# Editing a minibinder against a DUF1653 domain-containing protein

The binder covered a mostly helical surface of the DUF1653 domain-containing protein from Novosphingobium sp. AP12, where methionines and aromatic rings lay among charged side chains. All structures were modelled, and every binding outcome was a prediction drawn from those models, with nothing measured.

Target sequence: MAAPAAPDAITRDDRLMAAKALGYRSIEDATDYRNSSKQDREFADMCEWFSLHRMRHQAPRVPAAARWRHKKRGTEYEVVAVGELQMSSNMLVDGSSVVIYRGDDDRHWVRCEDEFHDGRFEKVETT

Starting 65-residue binder, the first parent sequence: NDKDFEENSEDVIYALSMMIGIFKELVEEGDEDNEDDLKYFTHLFTRVIKKHPKQFLILFKILSQ

The predicted pose of the binder on its target:
Amino acid sequence: MAAPAAPDAITRDDRLMAAKALGYRSIEDATDYRNSSKQDREFADMCEWFSLHRMRHQAPRVPAAARWRHKKRGTEYEVVAVGELQMSSNMLVDGSSVVIYRGDDDRHWVRCEDEFHDGRFEKVETT
Amino acid sequence: NDKDFEENSEDVIYALSMMIGIFKELVEEGDEDNEDDLKYFTHLFTRVIKKHPKQFLILFKILSQ
Repeated sequence: MAAPAAPDAITRDDRLMAAKALGYRSIEDATDYRNSSKQDREFADMCEWFSLHRMRHQAPRVPAAARWRHKKRGTEYEVVAVGELQMSSNMLVDGSSVVIYRGDDDRHWVRCEDEFHDGRFEKVETT
Repeated sequence: NDKDFEENSEDVIYALSMMIGIFKELVEEGDEDNEDDLKYFTHLFTRVIKKHPKQFLILFKILSQ
């Protein structure tokens, strides 16, 4: 198996959008082995442009990819995202269960599980 | 042919709107360092517009309101 690209590099949605913009019916058509080298390059570049635009507008603002070191442990980390914690009270404790949910603007929110289910949200049902 | 147009219209309009955003970013950040990227993107964007003239016209009307 070929090594995968980084998890959030180029997504299927990026490829689909690129294929449709360039006039292909599908990702399969855009990646057909019979396409010319120019077509392949254009598809790859378009995928990359869509992925970079998506990452720029969906990723939280993080200063230039700085590494952070835990002083006592010496281990290093990279800040991946900055988000908002939703709390109505100061009940978050280490190990608390949380619900992670995404709005239509693709922002991610985190809330304690018991707060998420306290009646402020309702399941959208279809029959 | 008409069915392909209907199925792709909203997605193509969205893709075109995203390409306008990319163009704006390249222009705003563009100077000597990324002039070649802007030129290449512009050539490709022009070809994309030519492939989807009806969708581009729809997007243009929306943006012109």

## Y40E and L44R

Y40E with L44R weakened predicted binding. On the binder's second helix, Y40 had hydrogen-bonded to target D45, and both Y40 and L44 had rested against target W49. The mutant could not be placed reliably, perhaps because charges suited that ring poorly.

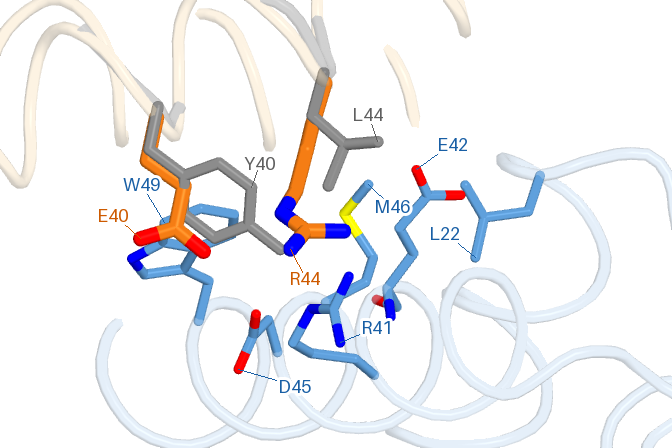
L44R and Y40E overlaid on the parent pose near target E42, D45, M46 and W49, with old side chains gray, new ones orange and target residues blue. Dashes in these pictures mark polar contacts in a single prediction; the text follows the consensus of the predictions, so the two can differ.

## A15N and E25S

After A15N and E25S, predicted affinity was about level with the parent sequence, which was kept. On the first helix, N15 added a hydrogen bond to the target M17 backbone, while S25 gave up those from E25 to target H53 and H57. Binder H52 also lost its hydrogen bonds. Gains and losses may have cancelled.

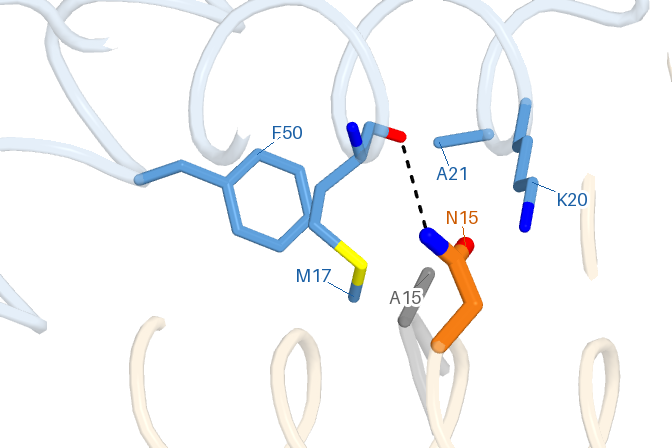
A15N with target M17, K20, A21 and F50.

## F41L and K51R

For the F41L/K51R mutant, the modelled interface bound worse. On the second helix, F41 had leaned on target W49 and K51 on target L22. Leucine removed an aromatic partner for the tryptophan, but with no dependable pose the cause stayed uncertain.

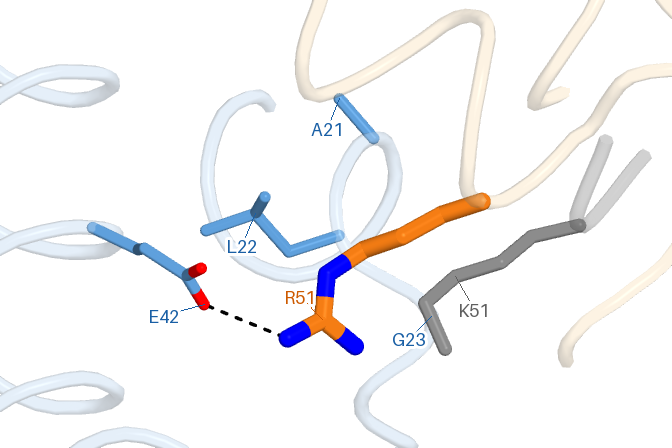
K51R with target A21, L22, G23 and E42.

## D11I and G21E

The D11I/G21E mutant seemed, in the model, to bind far more strongly, and it became the parent sequence. On the first helix, I11 traded a salt bridge with target K20 for nonpolar contact with target L16, M17 and K20. That lysine gained a hydrogen bond from binder N8 and contact with binder V12. E21 lay against target H53, which glycine had only grazed. Fuller packing and the replacement of a flexible glycine within a helix could both have helped.

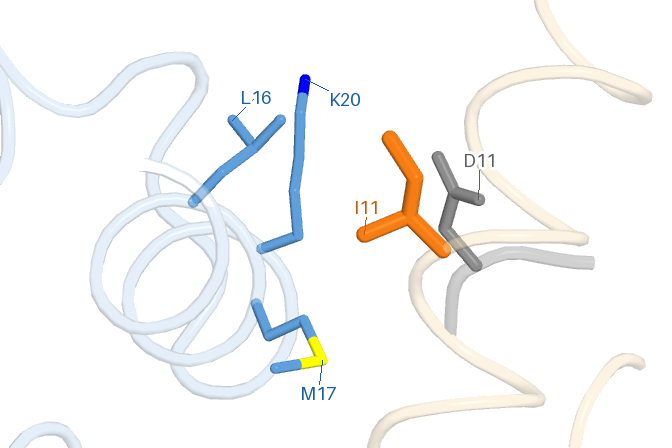
D11I with target L16, M17 and K20.

## L44R and R47Y

L44R with R47Y was predicted to be strongly affinity-reducing. R44 formed a salt bridge with target E42 but lost leucine's contact with target M46. Y47 gave up arginine's bridge to E42 and hardly reached target L22. Relocating the bridge apparently did not make up for the lost packing.

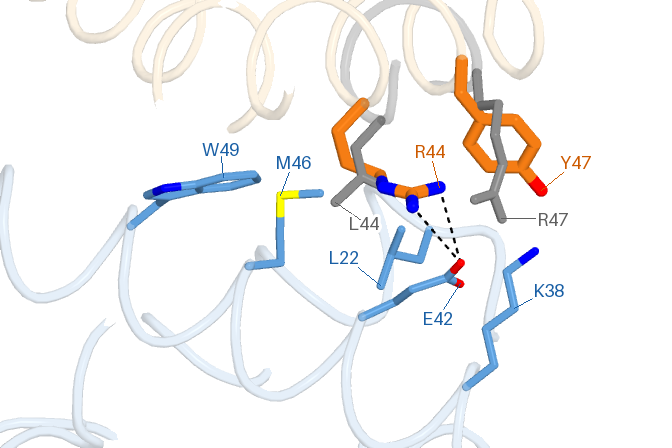
L44R and R47Y with target L22, K38, E42, M46 and W49.

## I22M and F41I

With I22M and F41I introduced, predicted affinity fell. M22 still met target W49, F50 and H53, and I41 still met W49, although binder K51 lost touch with target G23. These similar contacts did not explain the drop.

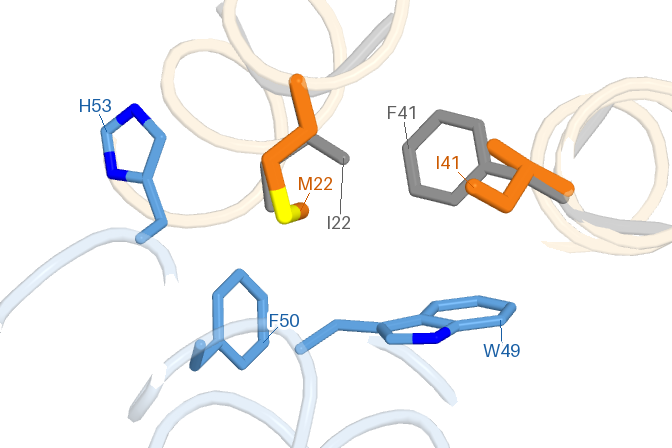
I22M and F41I with target W49, F50 and H53.

## M19A and K51R

M19A with K51R greatly weakened predicted binding. On the first helix, M19 had reached target M46 and F50, whereas alanine only brushed F50. R51 gained a hydrogen bond to the target L22 backbone, which probably could not offset the missing hydrophobic bulk.

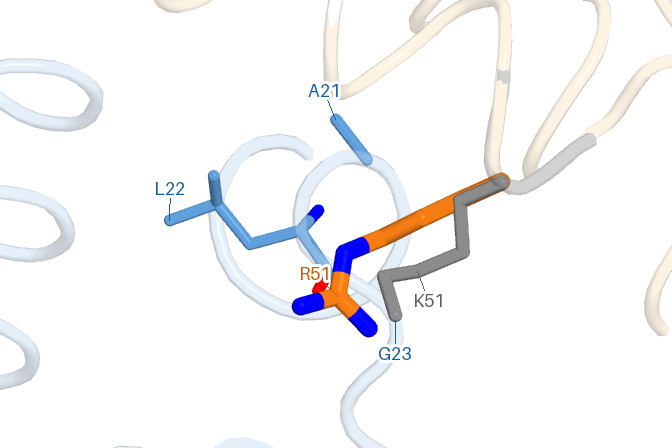
K51R with target A21, L22 and G23, the old binder overlaid on the new pose.

## F41Y and V48I

After F41Y and V48I, the binder showed a large loss in computed affinity. Y41 hydrogen-bonded to target W49, and residue 48 moved from target A21 to L22 and M46. The pose shifted, separating binder M19 from target F50, binder Y40 from W49 and binder E29 from target R56. The extra bulk may have unseated the helices.

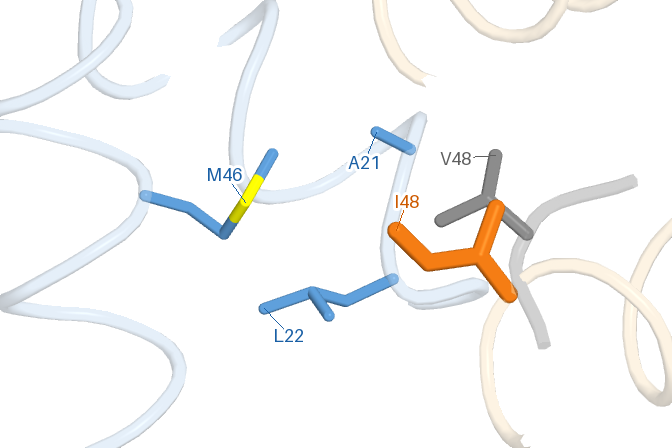
V48I with target A21, L22 and M46.

## M18G and E21K

For the M18G/E21K mutant, the predicted interface bound much worse. M18 had spanned target M17, F50 and H53, while glycine scarcely reached F50. K21 kept the contact with H53, so the lost methionine seemed the likelier cause, though the charge reversal was not tested alone.

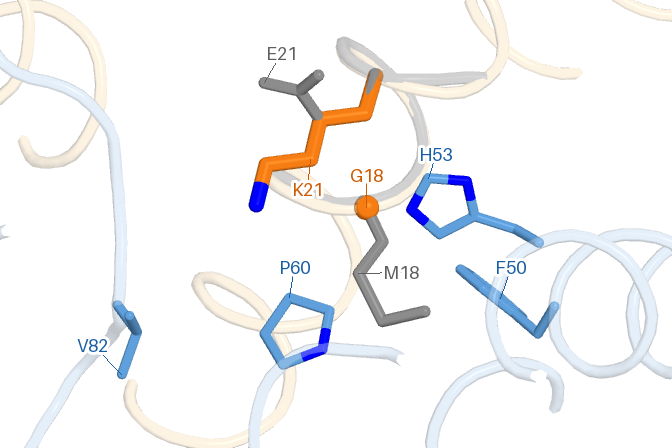
M18G and E21K near target F50 and H53, the old binder overlaid on the new pose.

## Y14W and A15D

The Y14W/A15D mutant appeared in the model to bind far less strongly than the parent sequence, and its placement was uncertain. Both original residues had touched target M17, and A15 also met F50. Burying an aspartate there would probably be costly, and the larger ring may have contributed.

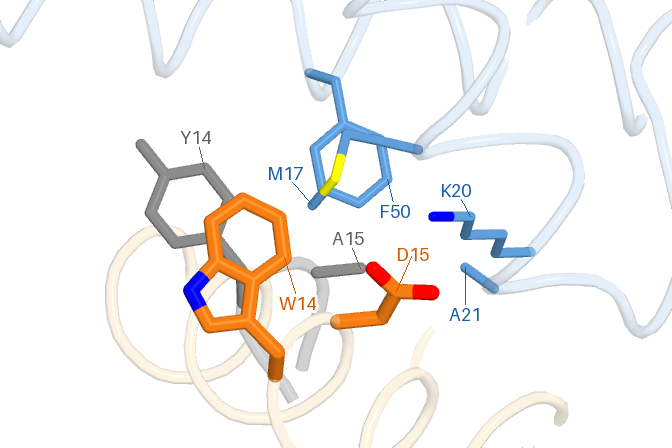
A15D and Y14W with target M17, K20, A21 and F50.

## M19Y and R47S

The prediction for M19Y with R47S was sharply affinity-reducing, with no reliable pose. A rigid tyrosine may not have fitted where methionine met target M46 and F50. Serine also removed the charge that had paired with target E42.

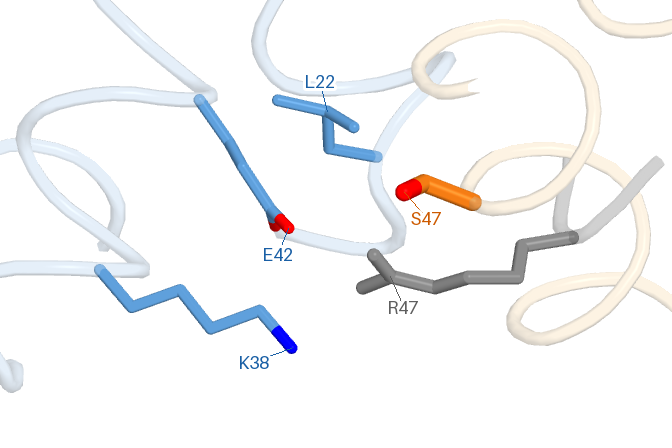
R47S with target L22, K38 and E42.

## I22F and F41Y

With I22F and F41Y introduced, predicted affinity fell steeply, and no trustworthy complex emerged. Both positions had bordered target W49, with I22 also against F50 and H53. Enlarging them may have crowded this aromatic cluster.

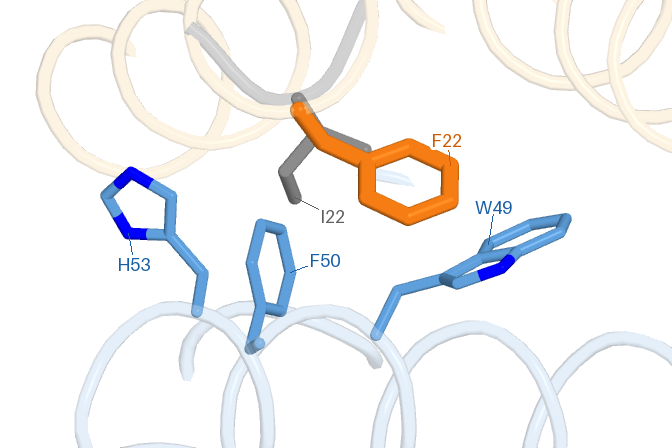
I22F overlaid on the parent pose with target W49, F50 and H53.

## Y14K and K51L

Y14K with K51L strengthened predicted binding, and this mutant became the parent sequence. K14 kept tyrosine's contact with target M17, while L51 stayed against target L22 and lost G23. Leucine plausibly made a better nonpolar partner for L22, but no new contact explained the gain, and neither edit was isolated.

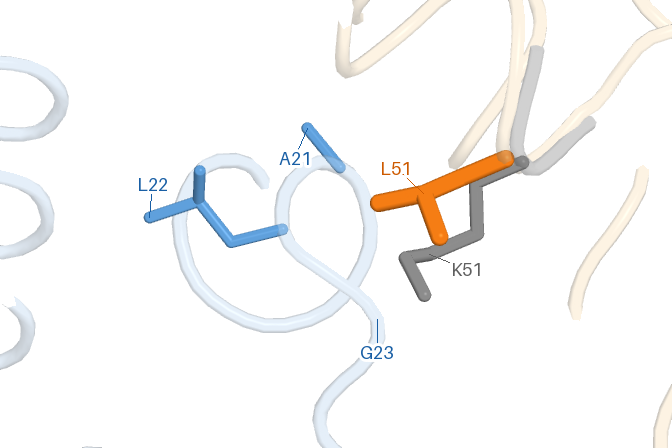
K51L with target A21, L22 and G23.

## A15W and L44Y

After A15W and L44Y, computed affinity was far below that of the parent sequence. A15 had sat against target M17 and F50, and L44 against target E42, M46 and W49. No credible pose was found, suggesting too little room for one or both rings.

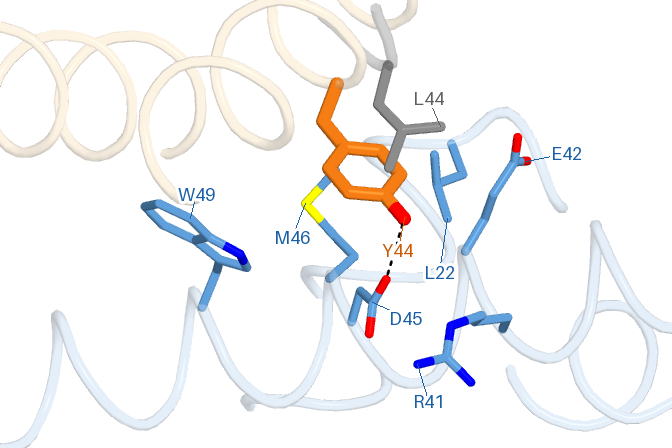
L44Y with target E42, D45, M46 and W49.

## A15N and L51F

For the A15N/L51F mutant, the modelled interface bound far worse and had no settled arrangement. Asparagine had been tolerated earlier alongside E25S, before A15 came against target F50. Either that snugger setting or a bulky ring beside target L22 could have been responsible.

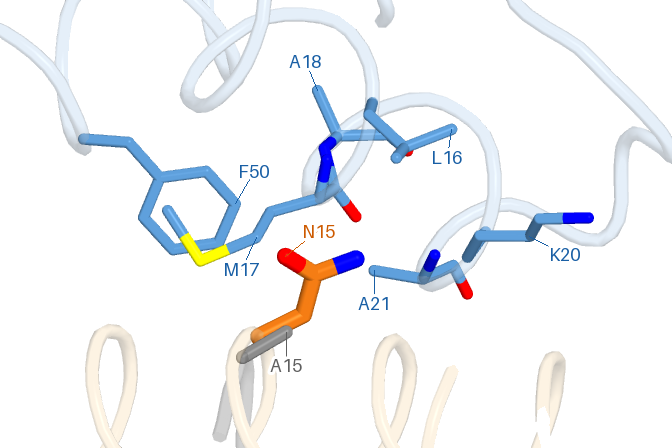
A15N overlaid on the parent pose with target M17, K20, A21 and F50.

## I22S and H52D

The I22S/H52D mutant was expected to bind far less strongly, and it could not be positioned with confidence. Serine removed most of the side chain facing target W49, F50 and H53. In the binder's loop, H52 had hydrogen-bonded to the backbone of target K20 and A21, and aspartate would be a poor donor to backbone carbonyls.

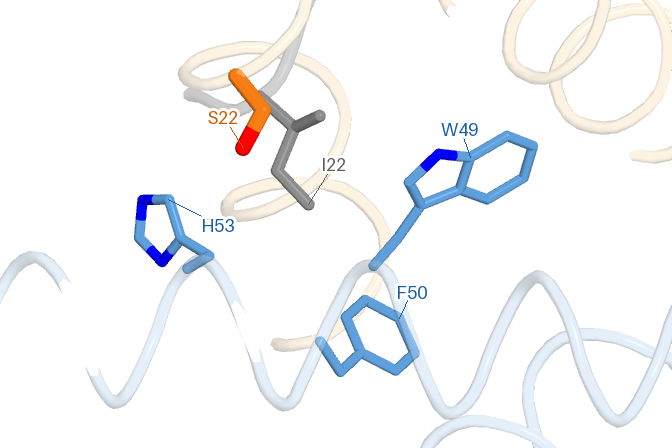
I22S overlaid on the parent pose with target W49, F50 and H53.

## F41I and L44K

F41I with L44K was computed to be markedly affinity-reducing. Both new residues still met target W49, and K44 kept M46 but lost E42. Binder M19 and I22 came away from target F50, and binder E21 from H53, suggesting that the changes had loosened the other helix's fit.

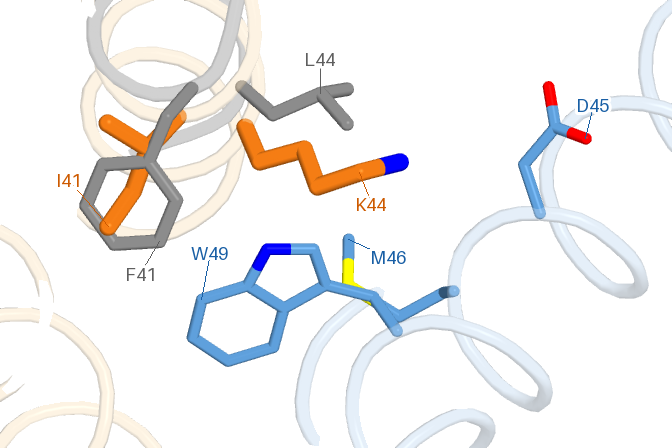
L44K and F41I with target D45, M46 and W49, the old binder overlaid on the new pose.

## V48R and L51P

With V48R and L51P introduced, predicted affinity dropped a long way. R48 hydrogen-bonded to the backbone of target K20 and A21, but P51 made no lasting contact and may have distorted the helix end. Binder N8 and V12 also lost target K20, and binder A15 shifted from F50 toward K20 and A21.

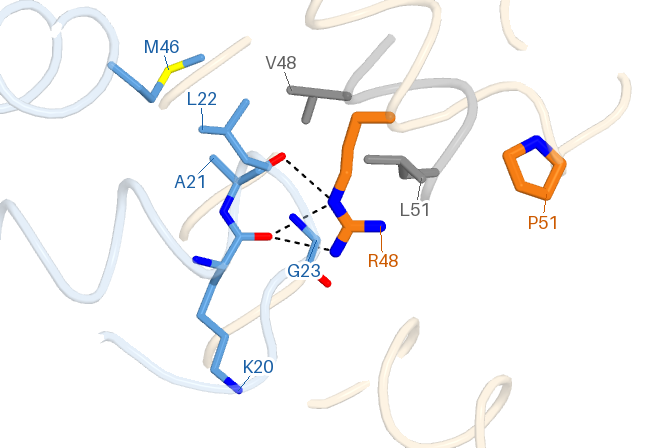
V48R and L51P with target K20, A21, L22, G23 and M46.

## M19W and I22F

M19W with I22F severely weakened predicted binding. W19 held no stable contact where methionine had met target M46 and F50, and F22 kept only target W49. Binder I11 also left target L16. The larger rings apparently could not settle into the same spaces.

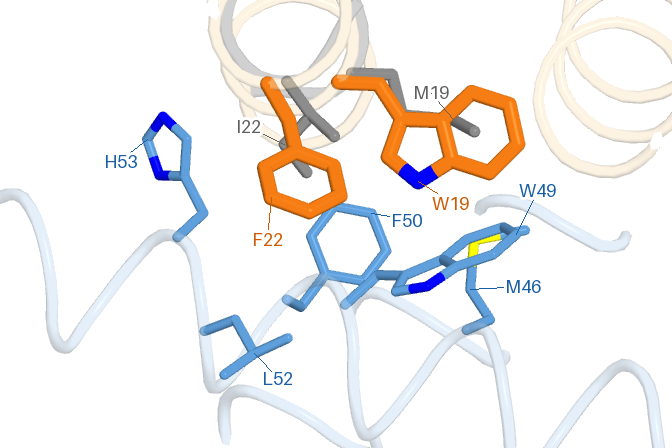
I22F and M19W with target M46, W49, F50 and H53.

## What this target wanted from a binder

The best design carried D11I, Y14K, G21E and K51L. It had a confidently modelled interface and was predicted to bind far better than the start.

Final sequence: NDKDFEENSEIVIKALSMMIEIFKELVEEGDEDNEDDLKYFTHLFTRVIKLHPKQFLILFKILSQ

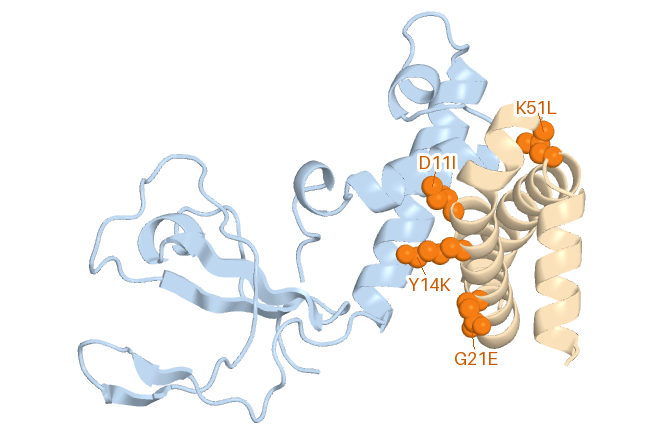
The final complex, with the target pale blue, the binder pale orange and side chains changed from the start as orange spheres.

Because edits came in pairs, each positional preference remained an inference. The predictions favored a closely fitted nonpolar core over target M17, M46, W49 and F50. The binder supplied it with a small A15, flexible M18 and M19, aliphatic I22 and L44, and aromatic Y40 and F41. At the edges, the models favored binder I11 by target L16, a compact V48 by target A21, and L51 by target L22. Binder K14 and E21 provided long side chains that reached target M17 and H53 while carrying a charge.

Polar contacts ringed the core, pairing binder N8 with target K20, Y40 with target D45, R47 with target E42, and H52 with the backbone of target K20 and A21. Binder E25 met target R56 and H57, though it had appeared replaceable in the starting design.

The predictions argued against large rings at binder positions 15, 19, 22 and 44, shrinking 18, 19 or 22, charge at 15 or 44, replacing F41, enlarging V48 and proline at 51. They favored preserving the nonpolar fit, since new hydrogen bonds and salt bridges repeatedly failed to compensate when it was disturbed.